The target was a GDSL-type esterase/lipase family protein from an unclassified Bradyrhizobium, possibly a single domain of it.

Target sequence: SVKVVNASVNHDSAARGLARLNQSVTDDTDAVILELGGNDMLRGIEPNVTRTALAAILRNLETRQIVALLCGARPHTNFGDEYEKAFAAMFSGLASEYNVLFYPAFD

The binder was an antibody Fv, with its heavy chain (HC) and light chain (LC) each numbered sequentially.

Starting design: VH: EVKLVESGGGLVAPGGSLKLSCAASGFDLEKFSMSWVRQTPEKRLEWVAYINVVDGSTYYPDTVKGRFTISRDNAKNTLYLQMSSLKSEDTAIYYCIRMFFYLRYWGQGTTLTVSS VL: DVLMTQTPLSLPVSLGDQASISCRSSQTLLSSEGNTNLEWYLQKPGQSPKLLIYRVSNRASGVPDRFSGSGSGTDFTLKISRVEAEDLGVYYCFQRLENTFTFGGGTKLEIK

Predicted complex (target, then binder):
């Protein structure tokens, strides 16, 4: 059978998800669903900070030959359209750079 | 089981047009970036088209830009390469490729010959 | 367009020899994301190319550890520490910078 792990926990930032990655994802894992970044958006974290954490996660999984599925995040925020666009572009850029399966967020 | 099967190759006169198909099975083609790569009789590998799944944008090298178009029909789970103004230099085996993270899945190839 | 120059074009070896193949790009392959998307493929007769090395130095699944990749910037190397008969074929380097793709011209690894 196939082992799939969701590497998110309630209230986790991407940086905290990275910090727990080896605990959350063992070497017998076949695929990881990455549902991280939503809490970063709610906290107003700069998209580059979130990107750096997600990229590190993706590089870790790539080296371990564990495939990743990247889920976009779209919580309602009060930080404005330009911030939300920047975050969406960050997710899209990672999906493009790493050629991962990408599920954009829906309203 | 994942499969990519190219078809539509054949013999075409210079200046002609041809549309290649790549039928995908075992996965949803719409979820993945895809490319077309050709191998010339001299065994050179040349990328000729790319479609980025994230935004549907398409990219081509200068050698085929304006003559080749990559597209997909998600309902038929099929990738296409529309080719026009064909030249003898376009003679090659054409492969479709699924791009997925560190994985590359190549089809079997279909042969185009451009000859007068 | 990024040009990829691969040397040598033909590499005759005896079984058990070390083999080394060079690939040079016309510009740095370091992407805006800080990655170098340089790959190596092997094509055996009658087959499509198969991925050996991705992101400069990571071996694809099932690739023996006698294969190693290295390099940075514009200069990259594939080494085979002890050539076996199953390693014969044509080797290609490949780059993916920003949605553009280029293959090297190929190196035929063959028996002396």
């Amino acid at each position: 059978s196939v082992k799939v792990v969701n590497a998110s926990v309630n209230h986790d930032s991407a940086a905290r998800g990275l910090a727990r990655l080896n605990q959350s994802v063992t070497d017998d894992t076949d695929a990881v669903i990455l549902e991280l970044g939503g809490n970063d958006m709610l906290r107003g974290i700069e998209p580059n900070v979130t990107r750096t954490a997600l990229a590190a996660i993706l590089r870790n999984l790539e080296t371990r030959q564990i495939v990743a599925l990247l889920c976009g995040a779209r919580p309602h925020t009060n930080f404005g359209d330009e911030y939300e666009k920047a975050f969406a572009a960050m997710f899209s850029g990672l999906a493009s750079e790493y050629n991962v399966l990408f599920y954009p967020a829906f309203d | 089981e994942v499969k990519l099967v190219e078809s539509g190759g054949g013999l075409v006169a210079p200046g002609g047009s041809l549309k290649l198909s790549c039928a995908a099975s075992g996965f949803d083609l719409e979820k993945f970036s895809m490319s077309w790569v050709r191998q010339t009789p001299e065994k050179r590998l040349e990328w000729v088209a790319y479609i980025n799944v994230v935004d549907g944008s398409t990219y081509y090298p200068d050698t085929v830009k304006g003559r080749f178009t990559i597209s997909r029909d998600n309902a038929k789970n099929t990738l296409y390469l529309q080719m026009s103004s064909l030249k003898s230099e376009d003679t090659a085996i054409y492969y479709c490729i699924r791009m997925f993270f560190y994985l590359r899945y190549w089809g079997q190839g279909t042969t185009l010959t451009v000859s007068s | 367009d990024v040009l990829m120059t691969q040397t040598p074009l033909s590499l005759p070896v005896s079984l058990g020899d070390q083999a080394s193949i060079s690939c040079r790009s016309s510009q740095t392959l370091l992407s805006s994301e800080g990655n170098t998307n340089l790959e190596w493929y092997l094509q055996k007769p009658g087959q499509s190319p198969k991925l050996l090395i991705y992101r400069v130095s990571n071996r694809a699944s099932g690739v023996p550890d006698r294969f190693s990749g290295s390099g940075s910037g514009t200069d990259f190397t594939l080494k085979i520490s002890r050539v076996e008969a199953e390693d014969l074929g044509v080797y290609y380097c490949f780059q993916r910078l920003e949605n553009t793709f280029t293959f090297g011209g190929g190196t035929k690894l063959e028996i002396k």

The site spanned two helical stretches of the target, around R51 to E62 and A88 to Y98, a loop and strand from Q65 to A68, and a loop from N99 to Y103. All structures and binding changes here were computed, not observed in experiments. Each mutant was built on the best design so far, called the parent. Binder residues are marked HC or LC, and unmarked residues are the target's.

The first mutant combined HC F101Y and HC Y102W in CDR-H3. The phenylalanine had nestled among L58, L61, E62, V67, A68, Y98 and V100, and the tyrosine had hydrogen-bonded to the Q65 backbone. In our computational screen, the pair was predicted to strengthen binding, and this mutant became the parent. HC Y101 gave up L58, L61 and E62 but bonded to the A68 backbone, while HC W102 lay against E62, Q65 and V67 without the old hydrogen bond. The added hydroxyl may have anchored the loop, though neither replacement was tested alone.

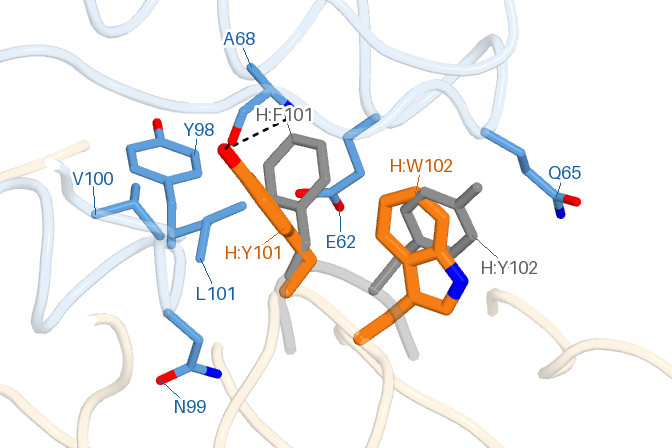
HC F101Y and HC Y102W, with old side chains gray, new ones orange, and target residues including Q65, A68 and Y98 blue. In every panel, a dashed line is a polar contact in that particular model; a bond that most other predictions lack is treated as absent in the text.

Next came LC S31N and LC R96L. The serine had hydrogen-bonded to E97, and the arginine to the backbone of S96 and E97. When these replacements were modeled, the complex was greatly destabilized. LC N31 still bonded to E97, but LC L96 made no lasting contact. Leucine's side chain cannot donate a hydrogen bond, which may explain the loss.

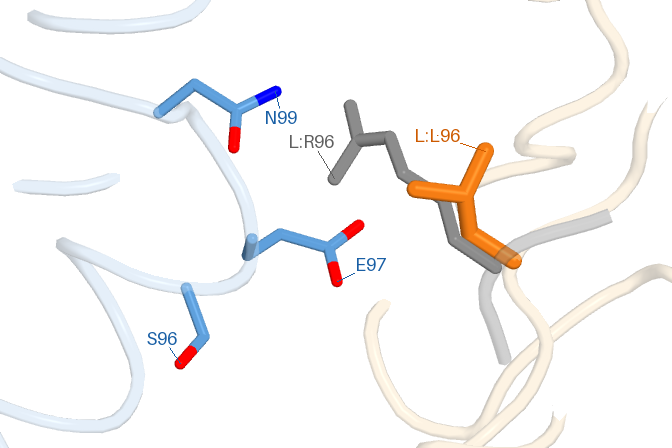
LC R96L beside target S96, E97 and N99.

HC W102Q and LC N35K changed the tryptophan lying against E62, Q65 and V67 and an asparagine bonded to E97 and Y98. Together they pushed predicted binding sharply downward. No reliable bound structure emerged, so new contacts could not be read. Glutamine offers less packing surface, and lysine may have been too long for the asparagine's bonds.

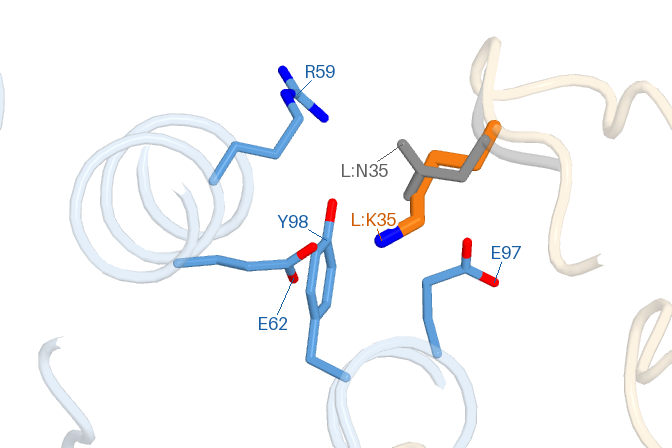
LC N35K overlaid on the parent's pose, near target R59, E97 and Y98.

HC D55E lengthened an aspartate bonded to S92, while LC Y54D replaced a framework tyrosine resting on E62. The predicted consequence for complex formation was a large loss. The antibody could not be placed with confidence, but repulsion between the new aspartate and E62 was a plausible cause.

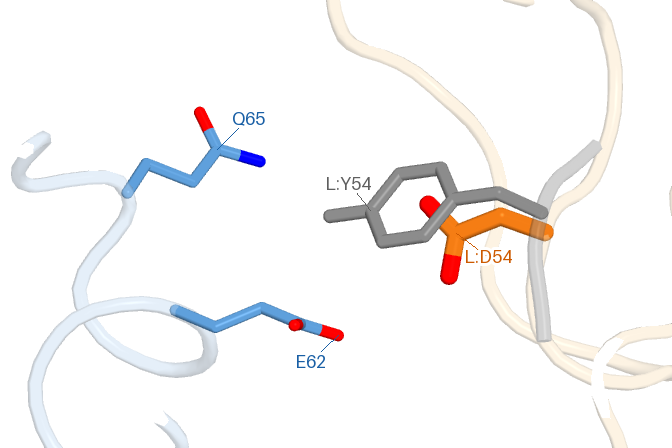
LC Y54D overlaid on the parent's pose, near target E62 and Q65.

LC S31N, at the serine bonded to E97, was then paired with LC R55K. That arginine had formed salt bridges with E62 and E97 and leaned on Y98. The computed effect on binding was strongly detrimental. LC N31 kept its bond, but LC K55 held only E62. Lysine probably could not span both acids as arginine's broad guanidinium group had, although the asparagine may have shared the blame.

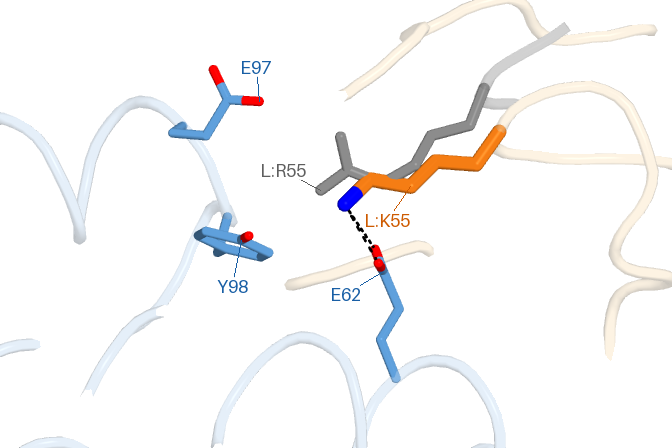
LC R55K with target E62, E97 and Y98.

In CDR-H2, HC N52R and HC V53L replaced an asparagine bonded to S92 and S96 and a valine touching F102. The model said they greatly weakened the interface. It gave no dependable arrangement of the complex, perhaps because the larger side chains crowded a loop that sat close to the helix.

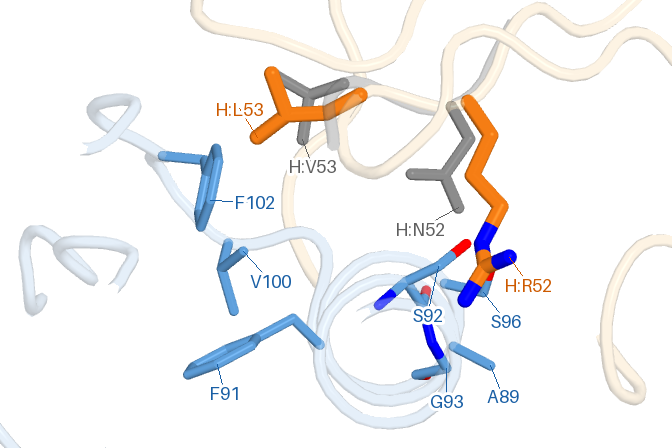
HC N52R and HC V53L overlaid on the parent's pose, near target S92, S96 and F102.

HC S57T altered a serine that only grazed S92, and HC Y101V removed the ring lodged among V67, A68, Y98 and V100. In the screen, this mutant was predicted to bind far more weakly. Its position on the target was uncertain; valine was probably too short to fill the tyrosine's pocket.

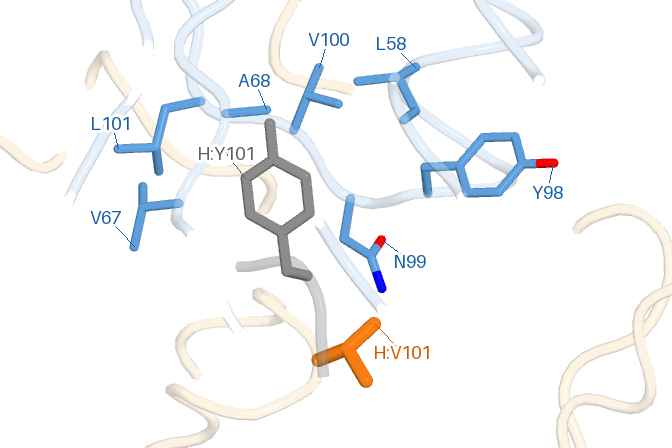
HC Y101V among target V67, A68, Y98 and V100.

HC Y101W and HC W102Y exchanged the pocket tyrosine and its neighbor, which lay on E62, Q65 and V67. When the exchange was modeled, the complex was markedly destabilized. HC W101 reached L58 and L61 and bonded to the backbone of I66 instead of A68, while HC Y102 engaged only Q65. The bulkier ring may have shifted the loop, so touching more of the pocket need not have meant a better fit.

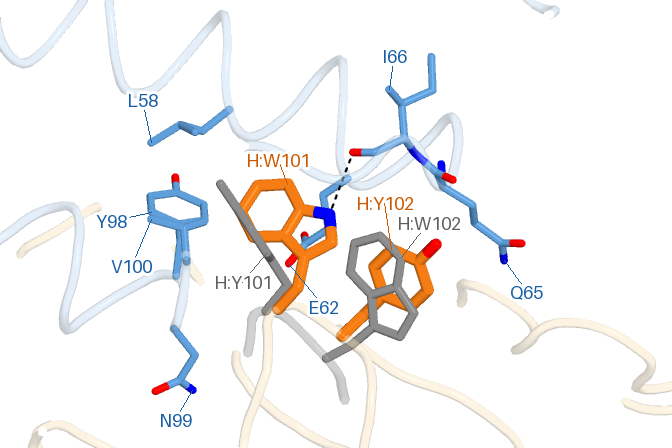
HC Y101W and HC W102Y with target L58, Q65, I66 and Y98.

LC N35Q and LC N37I changed two CDR-L1 asparagines that bonded to E97, the former also to Y98. They drove predicted binding steeply downward, and no trustworthy pose remained. Isoleucine's side chain cannot hydrogen-bond and glutamine holds its amide farther out, so the network around E97 may have come apart.

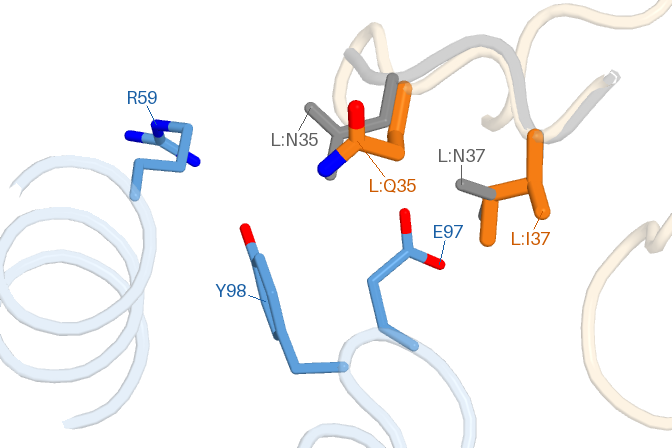
LC N35Q and LC N37I overlaid on the parent's pose, near target R59, E97 and Y98.

HC V54F enlarged a valine set against F91, S92 and F102, and LC Y54P removed the tyrosine on E62. For predicted complex formation, this made essentially no difference, and the parent was retained. HC F54 additionally reached A88, whereas LC P54 had no stable contact. A gain may have offset a loss, or both replacements may have mattered little.

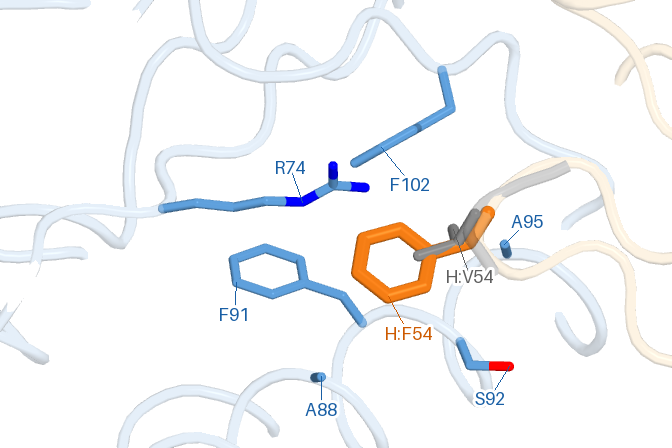
HC V54F with target A88, F91, S92 and F102.

HC V53F and HC V54E replaced the two valines that touched F102. Their modeled effect on binding was severely detrimental, with no well-defined complex to inspect. A carboxylate is costly to bury and probably did not suit F91 and F102, though the added ring could also have clashed.

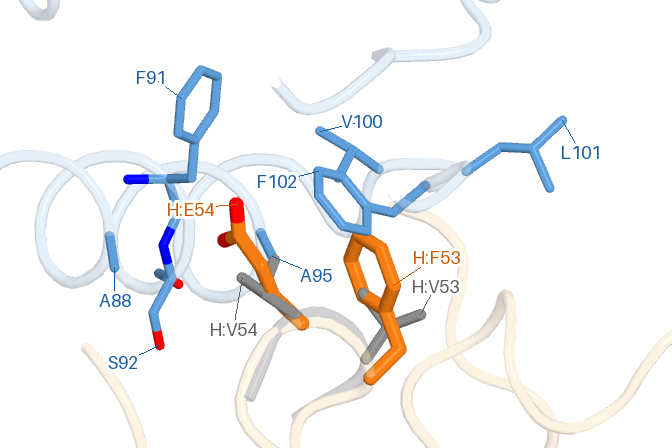
HC V53F and HC V54E overlaid on the parent's pose, near target F91, S92 and F102.

HC Y101I replaced the tyrosine bonded to A68, and LC E98N a glutamate that just brushed S96. According to the model, the interface became much weaker, and the binding geometry was unresolved. Like valine, isoleucine presumably lacked the reach and flat surface that suited this pocket.

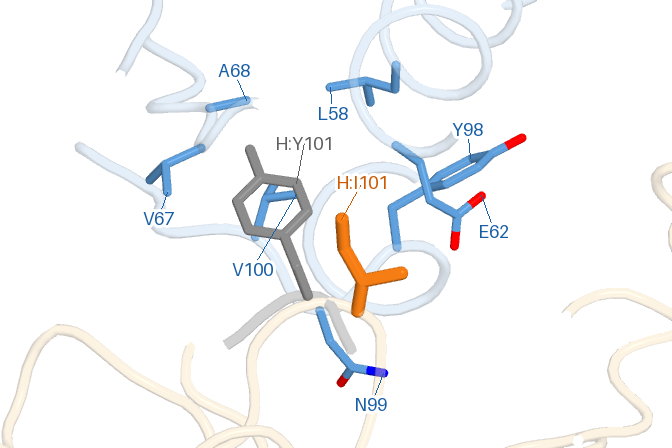
HC Y101I among target V67, A68, Y98 and V100.

LC S31L and LC R96N changed the serine bonded to E97 and the arginine bonded to the backbone of S96 and E97. The screen predicted stronger binding, and this mutant became the parent. LC L31 rested against E97, and LC N96 kept a bond to the S96 backbone. Elsewhere, LC N37 and LC Y54 gained bonds to the backbones of E97 and E62, respectively, while HC N52 lost its bond to S96. Asparagine may have preserved a polar contact that leucine at LC 96 could not, but the partner replacement differed too, so the credit belonged to the pair.

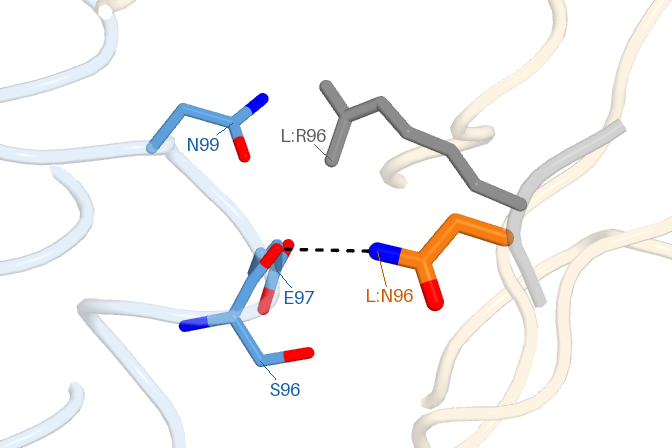
LC R96N beside target S96, E97 and N99.

HC V54D and LC G34E put acids in place of the valine on F91, S92 and F102 and a glycine at the fringe of R59. Once they were modeled, the complex was heavily destabilized and had no convincing pose. Charge beside the two phenylalanines was again a likely cost, and losing glycine may also have strained CDR-L1.

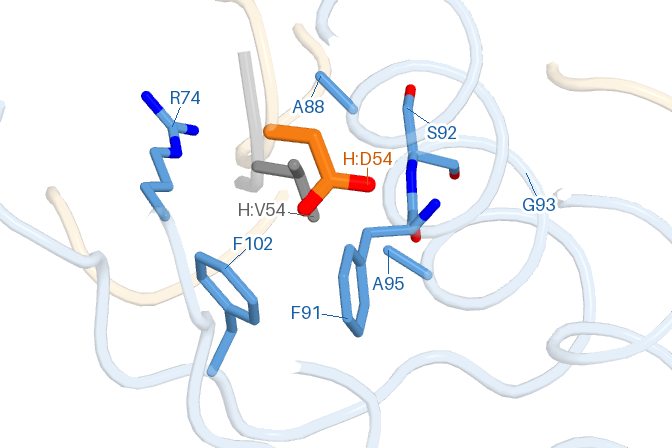
HC V54D overlaid on the parent's pose, near target F91, S92 and F102.

HC Y101F removed the hydroxyl bonded to A68, and LC E33D shortened a glutamate that formed a salt bridge with R51 close to E97. These pushed predicted binding far downward, leaving the pose in doubt. Both links may have broken. The starting design had formed a modeled complex with phenylalanine here, however, so the missing hydroxyl alone was an incomplete explanation.

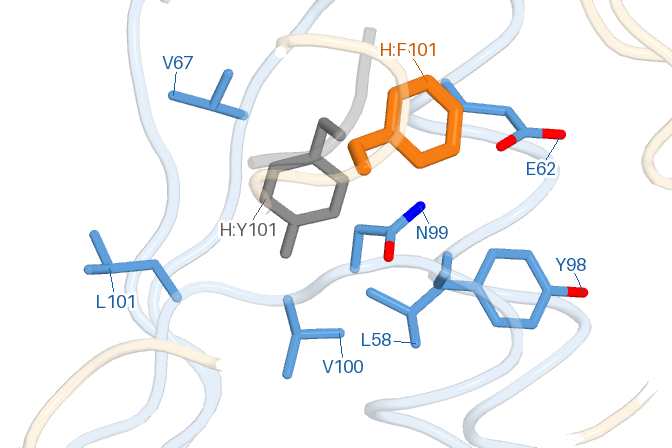
HC Y101F overlaid on the parent's pose, near target V67, Y98 and V100.

LC R55D reversed the charge of the arginine engaging E62, E97 and Y98, and LC N99R replaced an asparagine bonded to S96. The computed result for complex formation was a heavy loss. No credible placement was found, but an aspartate facing E62 and E97 would be expected to repel them.

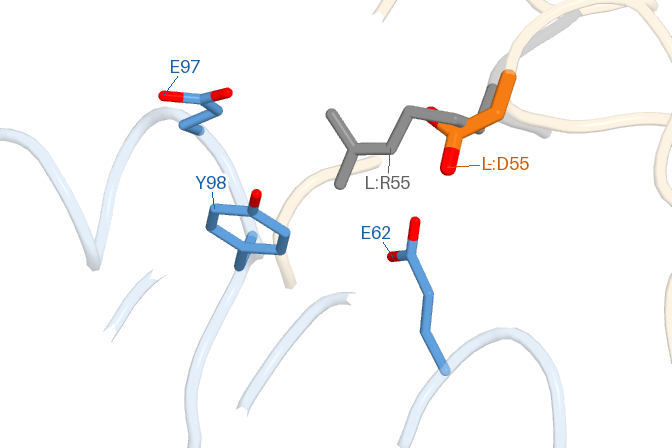
LC R55D overlaid on the parent's pose, near target E62, E97 and Y98.

The best design overall carried HC F101Y, HC Y102W, LC S31L and LC R96N. It was predicted to bind far better than the start, with moderate confidence in the modeled interface.

Final design: VH: EVKLVESGGGLVAPGGSLKLSCAASGFDLEKFSMSWVRQTPEKRLEWVAYINVVDGSTYYPDTVKGRFTISRDNAKNTLYLQMSSLKSEDTAIYYCIRMFYWLRYWGQGTTLTVSS VL: DVLMTQTPLSLPVSLGDQASISCRSSQTLLLSEGNTNLEWYLQKPGQSPKLLIYRVSNRASGVPDRFSGSGSGTDFTLKISRVEAEDLGVYYCFQNLENTFTFGGGTKLEIK

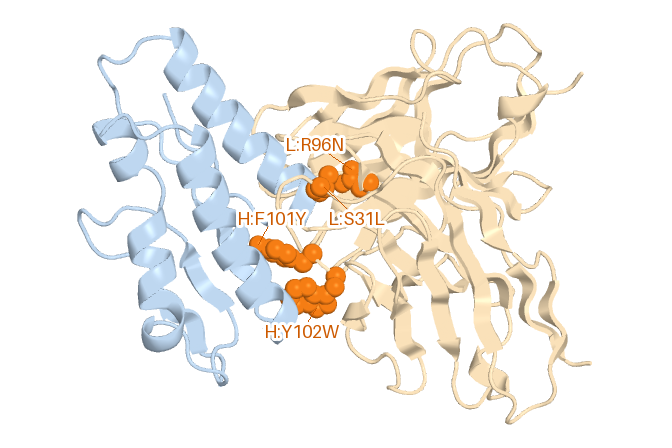
The final complex, with the target pale blue, the binder pale orange and side chains that differ from the start as orange spheres.

Against this target, the predictions favored an aromatic center, with tyrosine at HC 101 reaching the A68 backbone and tryptophan at HC 102 covering E62 and Q65 to V67. Around the acidic E62 and E97, they favored arginine at LC 55, asparagines at LC 35 and LC 37, and leucine at LC 31 together with asparagine at LC 96, while LC E33 paired with R51. Near F91, S92 and F102, they favored a compact polar residue at HC 52 and nonpolar ones at HC 53 and HC 54.

Because replacements always came in pairs, each preference remained an inference. With that caution, the predictions argued against acids at HC 54, LC 54 or LC 55, branched aliphatic residues or tryptophan at HC 101, and longer side chains where a short amide already made hydrogen bonds.